Client: The target is an S24 family peptidase from Lactococcus lactis subsp. cremoris: MYWDKQVNYDIGIPIKGDSMEPEFHYGQTALIKYQSSPDYDGQVCAVDNVSMGNAFIKCVTVEEDGLLLQSLNIEEGQNGERKFPDIKLYWDDNPRIIGKVVAAFTPIEIDFLFKNLEL

The starting nanobody is: QVQLQESGGGLVQAGGSLRLSCAASGRTYGIYSMGWFRQAPGTEREFVAAILWPYDSTYYADSVKGRFTISIDKAKNTVYLQMNSLKPEDTAVYYCAARSISSEGSPYDYWGQGTQVTVSS

Modelled complex:
Amino acid sequence: MYWDKQVNYDIGIPIKGDSMEPEFHYGQTALIKYQSSPDYDGQVCAVDNVSMGNAFIKCVTVEEDGLLLQSLNIEEGQNGERKFPDIKLYWDDNPRIIGKVVAAFTPIEIDFLFKNLEL
Amino acid sequence: QVQLQESGGGLVQAGGSLRLSCAASGRTYGIYSMGWFRQAPGTEREFVAAILWPYDSTYYADSVKGRFTISIDKAKNTVYLQMNSLKPEDTAVYYCAARSISSEGSPYDYWGQGTQVTVSS
């Protein structure tokens, strides 16, 4: 009974790019459950450096000297390099794991409804 | 589009207290966090404190922890910085800042004009 399932979350974060395709799409909202570390390497988490204003949703691995952030989207550019390369945040940057992504959904926008109804 | 208006700056004696306010207006539904930065002449702007809008989580620079308290009145869309035990080193222009959050980086994009805080010895 899929519709009987509950999703516990703390915050929604809008998806504003393609770096987590094909699993997450521009315009979705990711639902985050607060926790300070991934349950396993490569878990999809939200990460924030509040003092620098630098936040991401990525696959997160905790390494000895920081956090490795990897994109699900493995597309390559014209020269064969990754379009969304790995990002390393070192402990000196004071990164914080906000929590894990537990779901994503596509919200309905009022402007879209009015536009389609030609009001 | 978010507009930020600071108030509450001024001159205060060392050891005194001051309360800054930052009122947010416009499209505030997208705000994830608001915070305070400060800049003294000849220095880089530095982080002071931030509050995460949905759950009131707070963050402080080490230099102010235990002396400053950030809080929010969501009904007024206003963030406060209560500054206690002020030191001459706290003298700076204090800026309110806000940011949304997204999957692809989320810099502080909205800034107030700043309010001067001067702590005399």

Consultant: Every structure and outcome here is a computed prediction, untested by experiment.

Client: Numbering each chain sequentially, the first variant has Tyr55Lys in CDR2, with Glu104Asp and Pro107Gly in CDR3. The starting nanobody has no reliable placement, so its contacts are unknown. Is the variant predicted to bind more strongly?

Consultant: Yes, it appears to, and it becomes the working design. Lys55 rests against target Tyr34, Asp104 meets target Lys16, and the Gly107 backbone hydrogen-bonds to target Asn54. Removing proline may free the backbone to pair with the target, though no mutation can be credited alone.

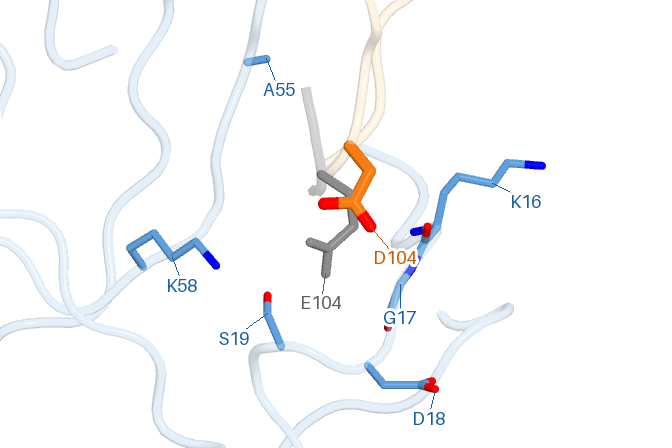
Glu104Asp near target Lys16, Gly17 and Ser19, with the old side chain gray, the new one orange and target residues blue. Each close-up shows one of several predicted models, with close polar atoms joined by dashes; the discussion ignores those that don't recur across predictions.

Client: In CDR3, Gly105 only grazes target Asn54 and Ala55. Does Gly105Gln disrupt association?

Consultant: No, predicted association improves, and the mutation is kept. Gln105 lies against target Ala55 and their backbones hydrogen-bond, although binder Arg99 loses its bond to the target's Gly53 backbone. Glutamine is less flexible than glycine and may steady the loop along this target strand.

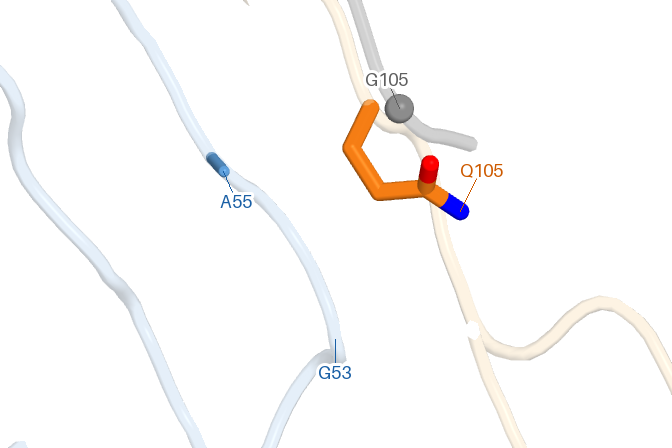
Gly105Gln beside target Gly53 and Ala55.

Client: Gly30Ser in CDR1 and Trp53Ile in CDR2 replace residues with no consistent target contact. How does this variant rank against the working design?

Consultant: The variant is predicted to bind more strongly, so both mutations carry forward. Neither new residue makes steady contact either, leaving the gain unexplained.

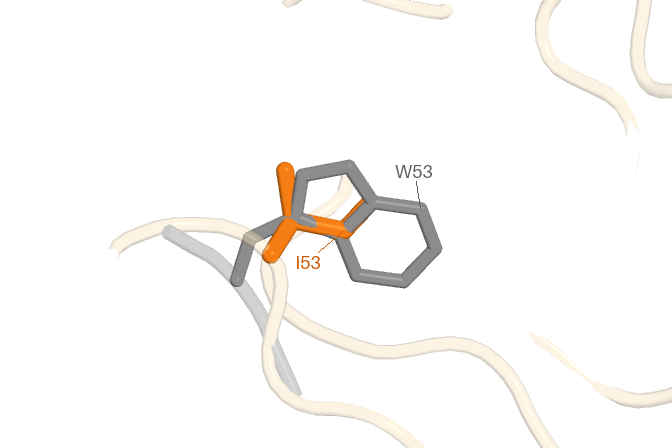
Trp53Ile, with no target residue close enough to draw.

Client: Tyr59 in CDR2 touches target Val50 and Arg96, hydrogen-bonding to the latter, while Ser102 in CDR3 touches target Lys16. Is the binder improved by Tyr59Asp with Ser102Asp?

Consultant: It appears not; predicted binding worsens sharply, with no dependable pose. Losing the aromatic ring or adding negative charge could be responsible.

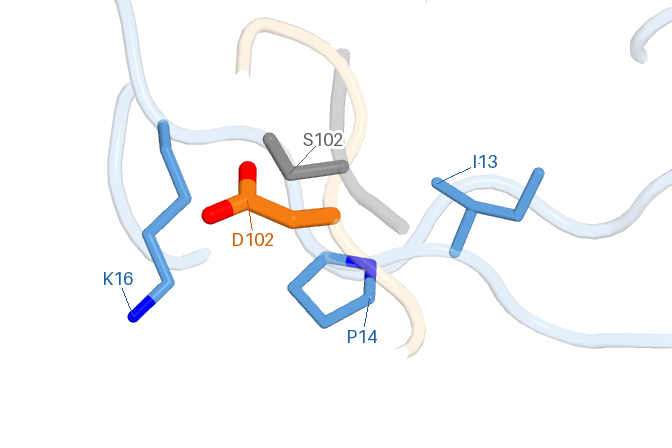
Ser102Asp near target Ile13, Pro14 and Lys16.

Client: Asp109 in CDR3 has no steady target contact. Tell me if Asp109Glu, together with Tyr59Asp and Ser102Asp, compromises binding.

Consultant: Yes, modelled binding is severely compromised, and the placement is again uncertain. Lengthening the acidic side chain at 109 does not rescue the other two mutations.

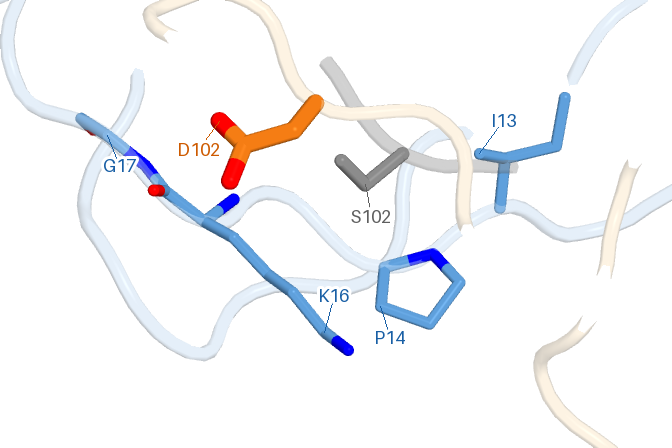
Ser102Asp with target Ile13, Pro14, Lys16 and Gly17.

Client: Asp56 in CDR2 makes no lasting contact, unlike Tyr59 against target Val50 and Arg96. Is Asp56Gly with Tyr59Asp predicted to bind more strongly?

Consultant: No, it is predicted to bind more weakly. Gly56 stays unengaged, while Asp59 touches target Val50, hydrogen-bonds to target Asn94 and forms a salt bridge with target Arg96. However, binder Ser103 and Asp104 lose their bonds to the backbone of target Ile57 and Gly17, respectively. CDR3 gains other backbone bonds, but the new arrangement apparently does not compensate.

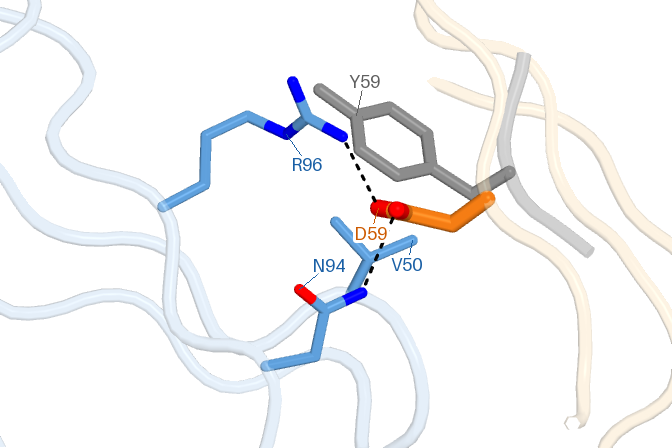
Tyr59Asp among target Val50, Asn94 and Arg96.

Client: In CDR3, Ser103 pairs its backbone with target Pro14 and Ile57, and Gly107 bonds to target Gly53 and Asn54. Do Ser103Glu and Gly107Ala, plus Tyr59Phe beside target Arg96, disrupt association?

Consultant: Yes, predicted association is badly disrupted. Phe59 keeps its packing but lacks the hydroxyl for bonding to target Arg96. Glu103 loses the backbone pairing with target Ile57, Ala107 merely brushes target Met52 and Gly53, and binder Gln105 releases target Ala55. The larger side chains may keep CDR3 from seating closely.

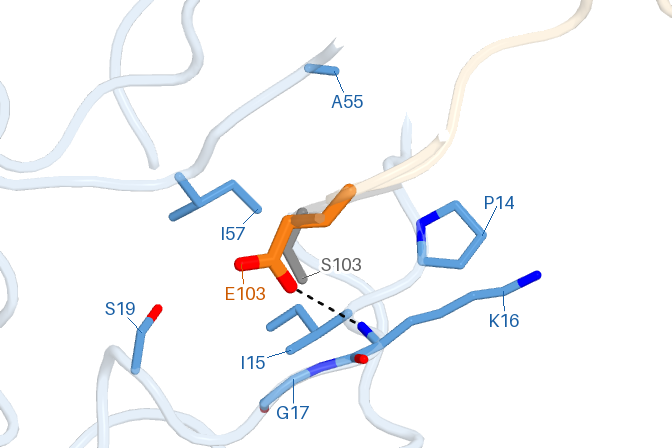
Ser103Glu near target Pro14, Lys16, Gly17 and Ile57.

Client: Leu52 in CDR2 rests on target Val50, and Ile101 in CDR3 on target Ile13 and Ala55. Which binds more strongly, Leu52Arg with Ile101Phe or the working design?

Consultant: The working design, by a wide predicted margin. The variant cannot be placed reliably. A charge beside valine or a bulky ring in isoleucine's place could each upset these nonpolar contacts.

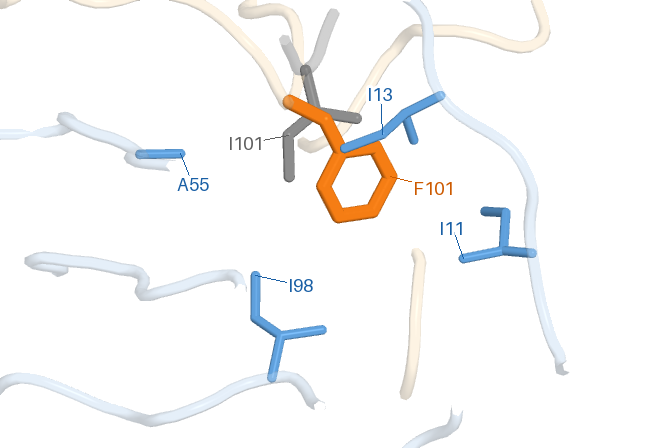
Ile101Phe among target Ile11, Ile13, Ala55 and Ile98.

Client: Is the binder improved by Leu52Met and Ser102Asp, at the positions touching target Val50 and Lys16?

Consultant: It appears not; computed binding falls steeply, and no clear pose emerges. Methionine stays hydrophobic and aspartate might seem a natural partner for lysine, but plausible chemistry need not mean a good fit.

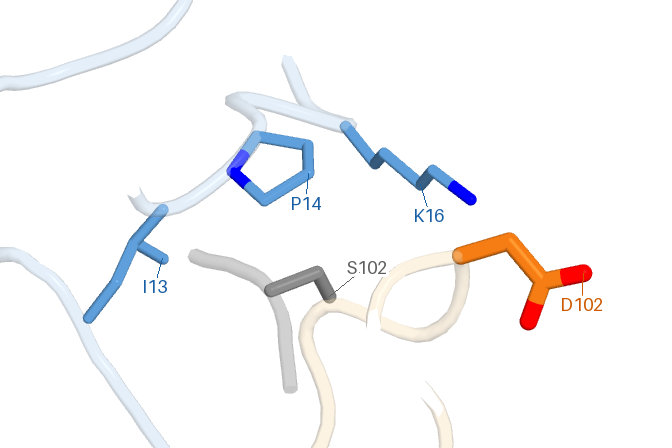
Ser102Asp laid onto the working design's pose, near target Ile13, Pro14 and Lys16.

Client: In CDR3, Asp104, Gly107 and Tyr108 bond to the target backbone at Gly17, Gly53 and Val50, respectively, and the tyrosine also covers target Met52 and Gly53. Tell me if Asp104Tyr, Gly107Trp and Tyr108Leu compromise binding.

Consultant: Yes, predicted binding is heavily compromised, with no trustworthy pose to inspect. Tryptophan may not fit where glycine approaches so closely, and leucine lacks tyrosine's ring and hydroxyl, but the three effects cannot be separated.

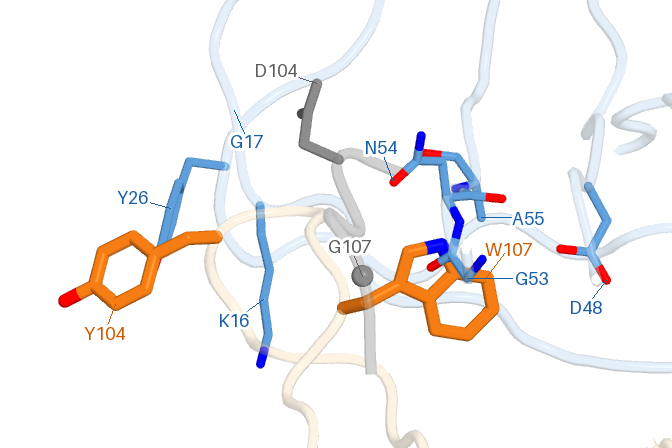
Gly107Trp and Asp104Tyr laid onto the working design's pose, near target Lys16, Gly17, Gly53 and Asn54.

Client: Leu52Ile, Gly107Ala and Tyr108Trp all change residues touching the target's stretch from Val50 to Asn54. Is this variant predicted to bind more strongly?

Consultant: No, it is expected to bind more weakly. Ile52 still meets target Val50, and Ala107 keeps the bond to target Gly53 but not Asn54. Trp108 bonds to the backbone of target Val50 and Ser51, without the tyrosine's packing. Binder Lys55 also nears the like-charged target Arg96, and the bonds to target Ile57 and Gly17 disappear, suggesting that modest changes shift the wider interface.

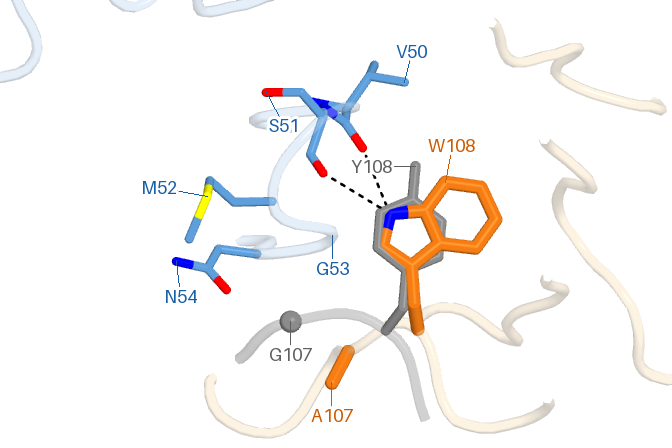
Tyr108Trp and Gly107Ala along target Val50 through Asn54.

Client: Binder Leu52 and Ser102 touch target Val50 and Lys16, while Ser106 in CDR3 skims target Gly53 and Asn54. Do Leu52Phe, Ser102Ala and Ser106Ala disrupt association?

Consultant: Yes, modelled association is greatly weakened, and the pose is too uncertain to show why. Crowding by phenylalanine and loss of the serine hydroxyls are both possibilities.

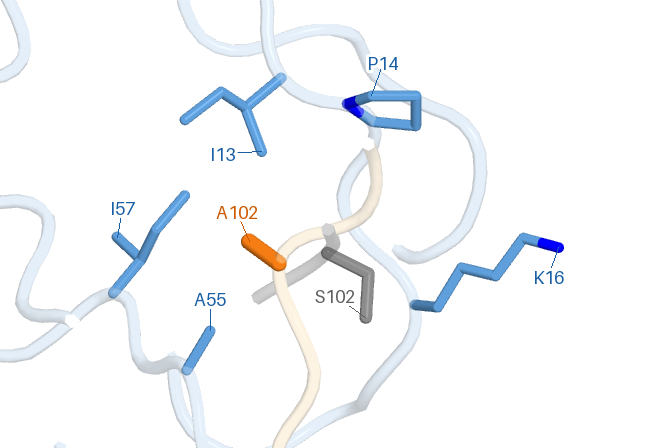
Ser102Ala near target Ile13, Pro14 and Lys16.

Client: Arg99 in CDR3 forms a salt bridge with target Asp48, while binder Tyr59 and Asp104 bond to target Arg96 and Gly17. Rank the variant with Tyr59Phe, Arg99Tyr and Asp104Asn against the working design.

Consultant: The working design is predicted to bind far more strongly, and the variant has no convincing placement. Tyrosine cannot reproduce the salt bridge, a plausible cost, though the other mutations may contribute.

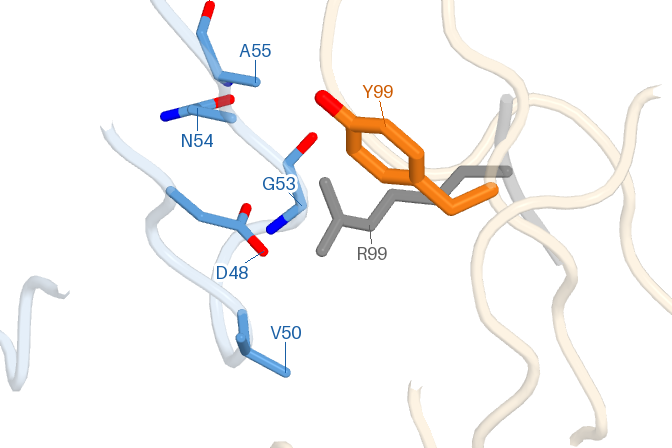
Arg99Tyr laid onto the working design's pose, near target Asp48, Val50 and Gly53.

Client: Is the binder improved by Asp56Gly, at a position without steady contact, and Ser102Asp, where serine touches target Lys16?

Consultant: It appears not; predicted binding is much worse. Asp102 touches target Pro14 and Lys16 without forming a salt bridge, Gly56 remains unengaged, and CDR3 loses its bonds to target Ile57 and Gly17. Every variant containing Ser102Asp fares very poorly, suggesting that it unsettles the loop, although it never appears alone.

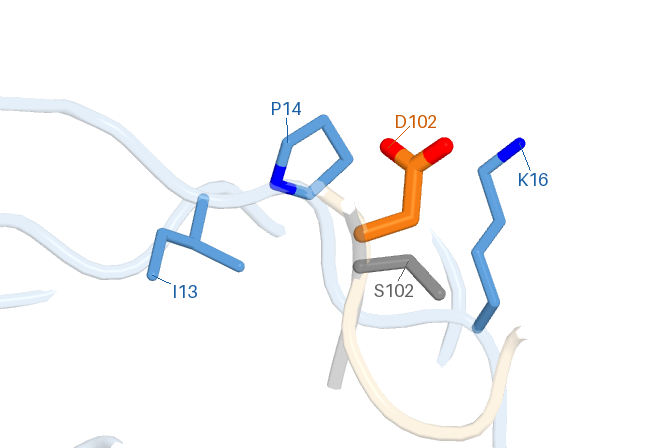
Ser102Asp beside target Ile13, Pro14 and Lys16.

Client: In CDR2, Ala50 grazes target Val50 and Leu52 rests on it, while binder Ser103 nestles against target Ile15 and Ile57. Tell me if Ala50Val, Leu52Ile and Ser103Met compromise binding.

Consultant: Yes, computed binding weakens. The binder's new valine packs against target Val50, but Ile52 hardly reaches it. Met103 spreads over a hydrophobic patch including target Ile13, Ile15, Phe56 and Ile57, yet loses the backbone pairing with Ile57. Binder Tyr59, Asp104 and Gln105 also lose their earlier hydrogen bonds. Extra packing and new bonds from Asp104 apparently cannot make up the difference.

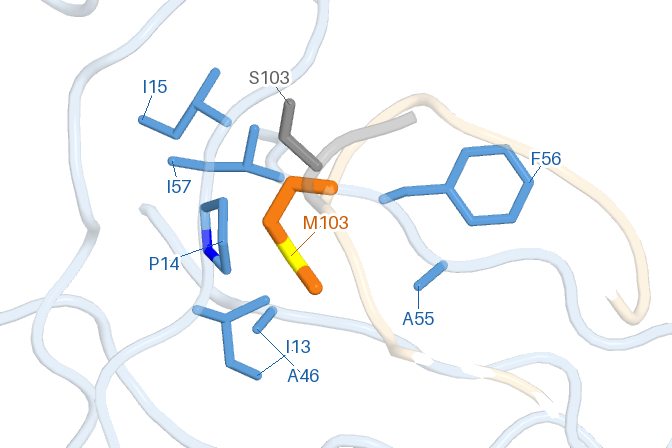
Ser103Met among target Ile13, Ile15, Ala46, Phe56 and Ile57.

Client: Besides pairing with target Pro14 and Ile57, binder Ser103 bonds to the target's Lys16 backbone. Is Ser103Asp alone predicted to bind more strongly?

Consultant: No, the prediction is weaker binding. Asp103 keeps the bond to target Pro14 and lies against target Ile15, Phe56 and Ile57, but loses the bonds to Lys16 and Ile57. Binder Asp104 and Gln105 also let go of target Gly17 and Ala55. Since glutamate and methionine lose the Ile57 pairing too, this site probably suits a small, neutral side chain.

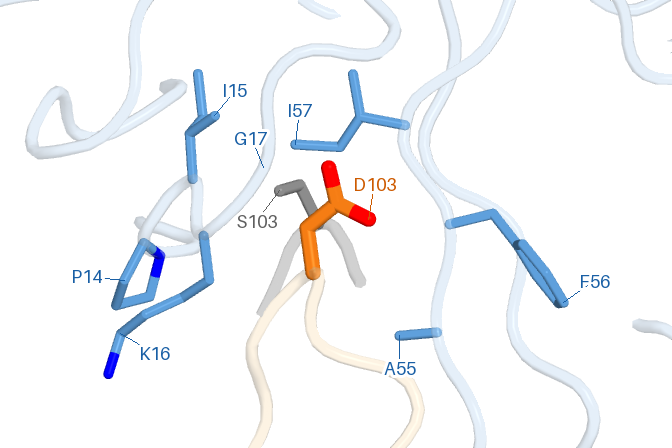
Ser103Asp near target Pro14, Ile15, Phe56 and Ile57.

Client: Which design comes out best overall?

Consultant: The working design carrying Gly30Ser, Trp53Ile, Tyr55Lys, Glu104Asp, Gly105Gln and Pro107Gly. It is predicted to bind far better than the start, with a confidently modelled interface. Its sequence is: QVQLQESGGGLVQAGGSLRLSCAASGRTYSIYSMGWFRQAPGTEREFVAAILIPKDSTYYADSVKGRFTISIDKAKNTVYLQMNSLKPEDTAVYYCAARSISSDQSGYDYWGQGTQVTVSS

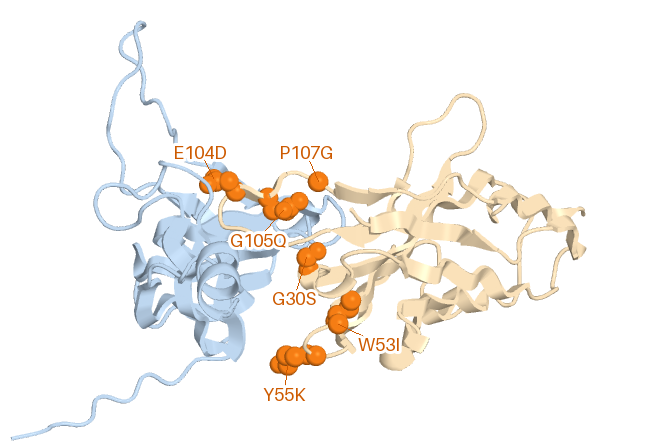
The whole final complex, with the target pale blue, the binder pale orange and side chains that differ from the start as orange spheres.

Client: What does this target want from a binder?

Consultant: The predictions favor a CDR3 that hydrogen-bonds closely along the target's backbone: small Ser103 with target Pro14, Lys16 and Ile57, Asp104 with target Gly17, Gln105 with target Ala55, and Gly107 with target Gly53. Only glutamine over glycine at 105 and serine over aspartate at 103 rest on single mutations; the other preferences are inferred from contacts and combined changes.

Around that core, they favor positive Arg99 opposite target Asp48, aliphatic Leu52 and Ile101 against target Val50 and Ile13, and tyrosines at binder positions 59 and 108 that both pack and hydrogen-bond. Binder Tyr32, Phe47 and Lys55 add packing against target Ile11, Ser51 and Tyr34, respectively.

They disfavor acidic residues at binder positions 102 and 103, added bulk at 103 and 107, and gaining a salt bridge or hydrophobic contact at the expense of CDR3's bonds to target Ile57 and Gly17.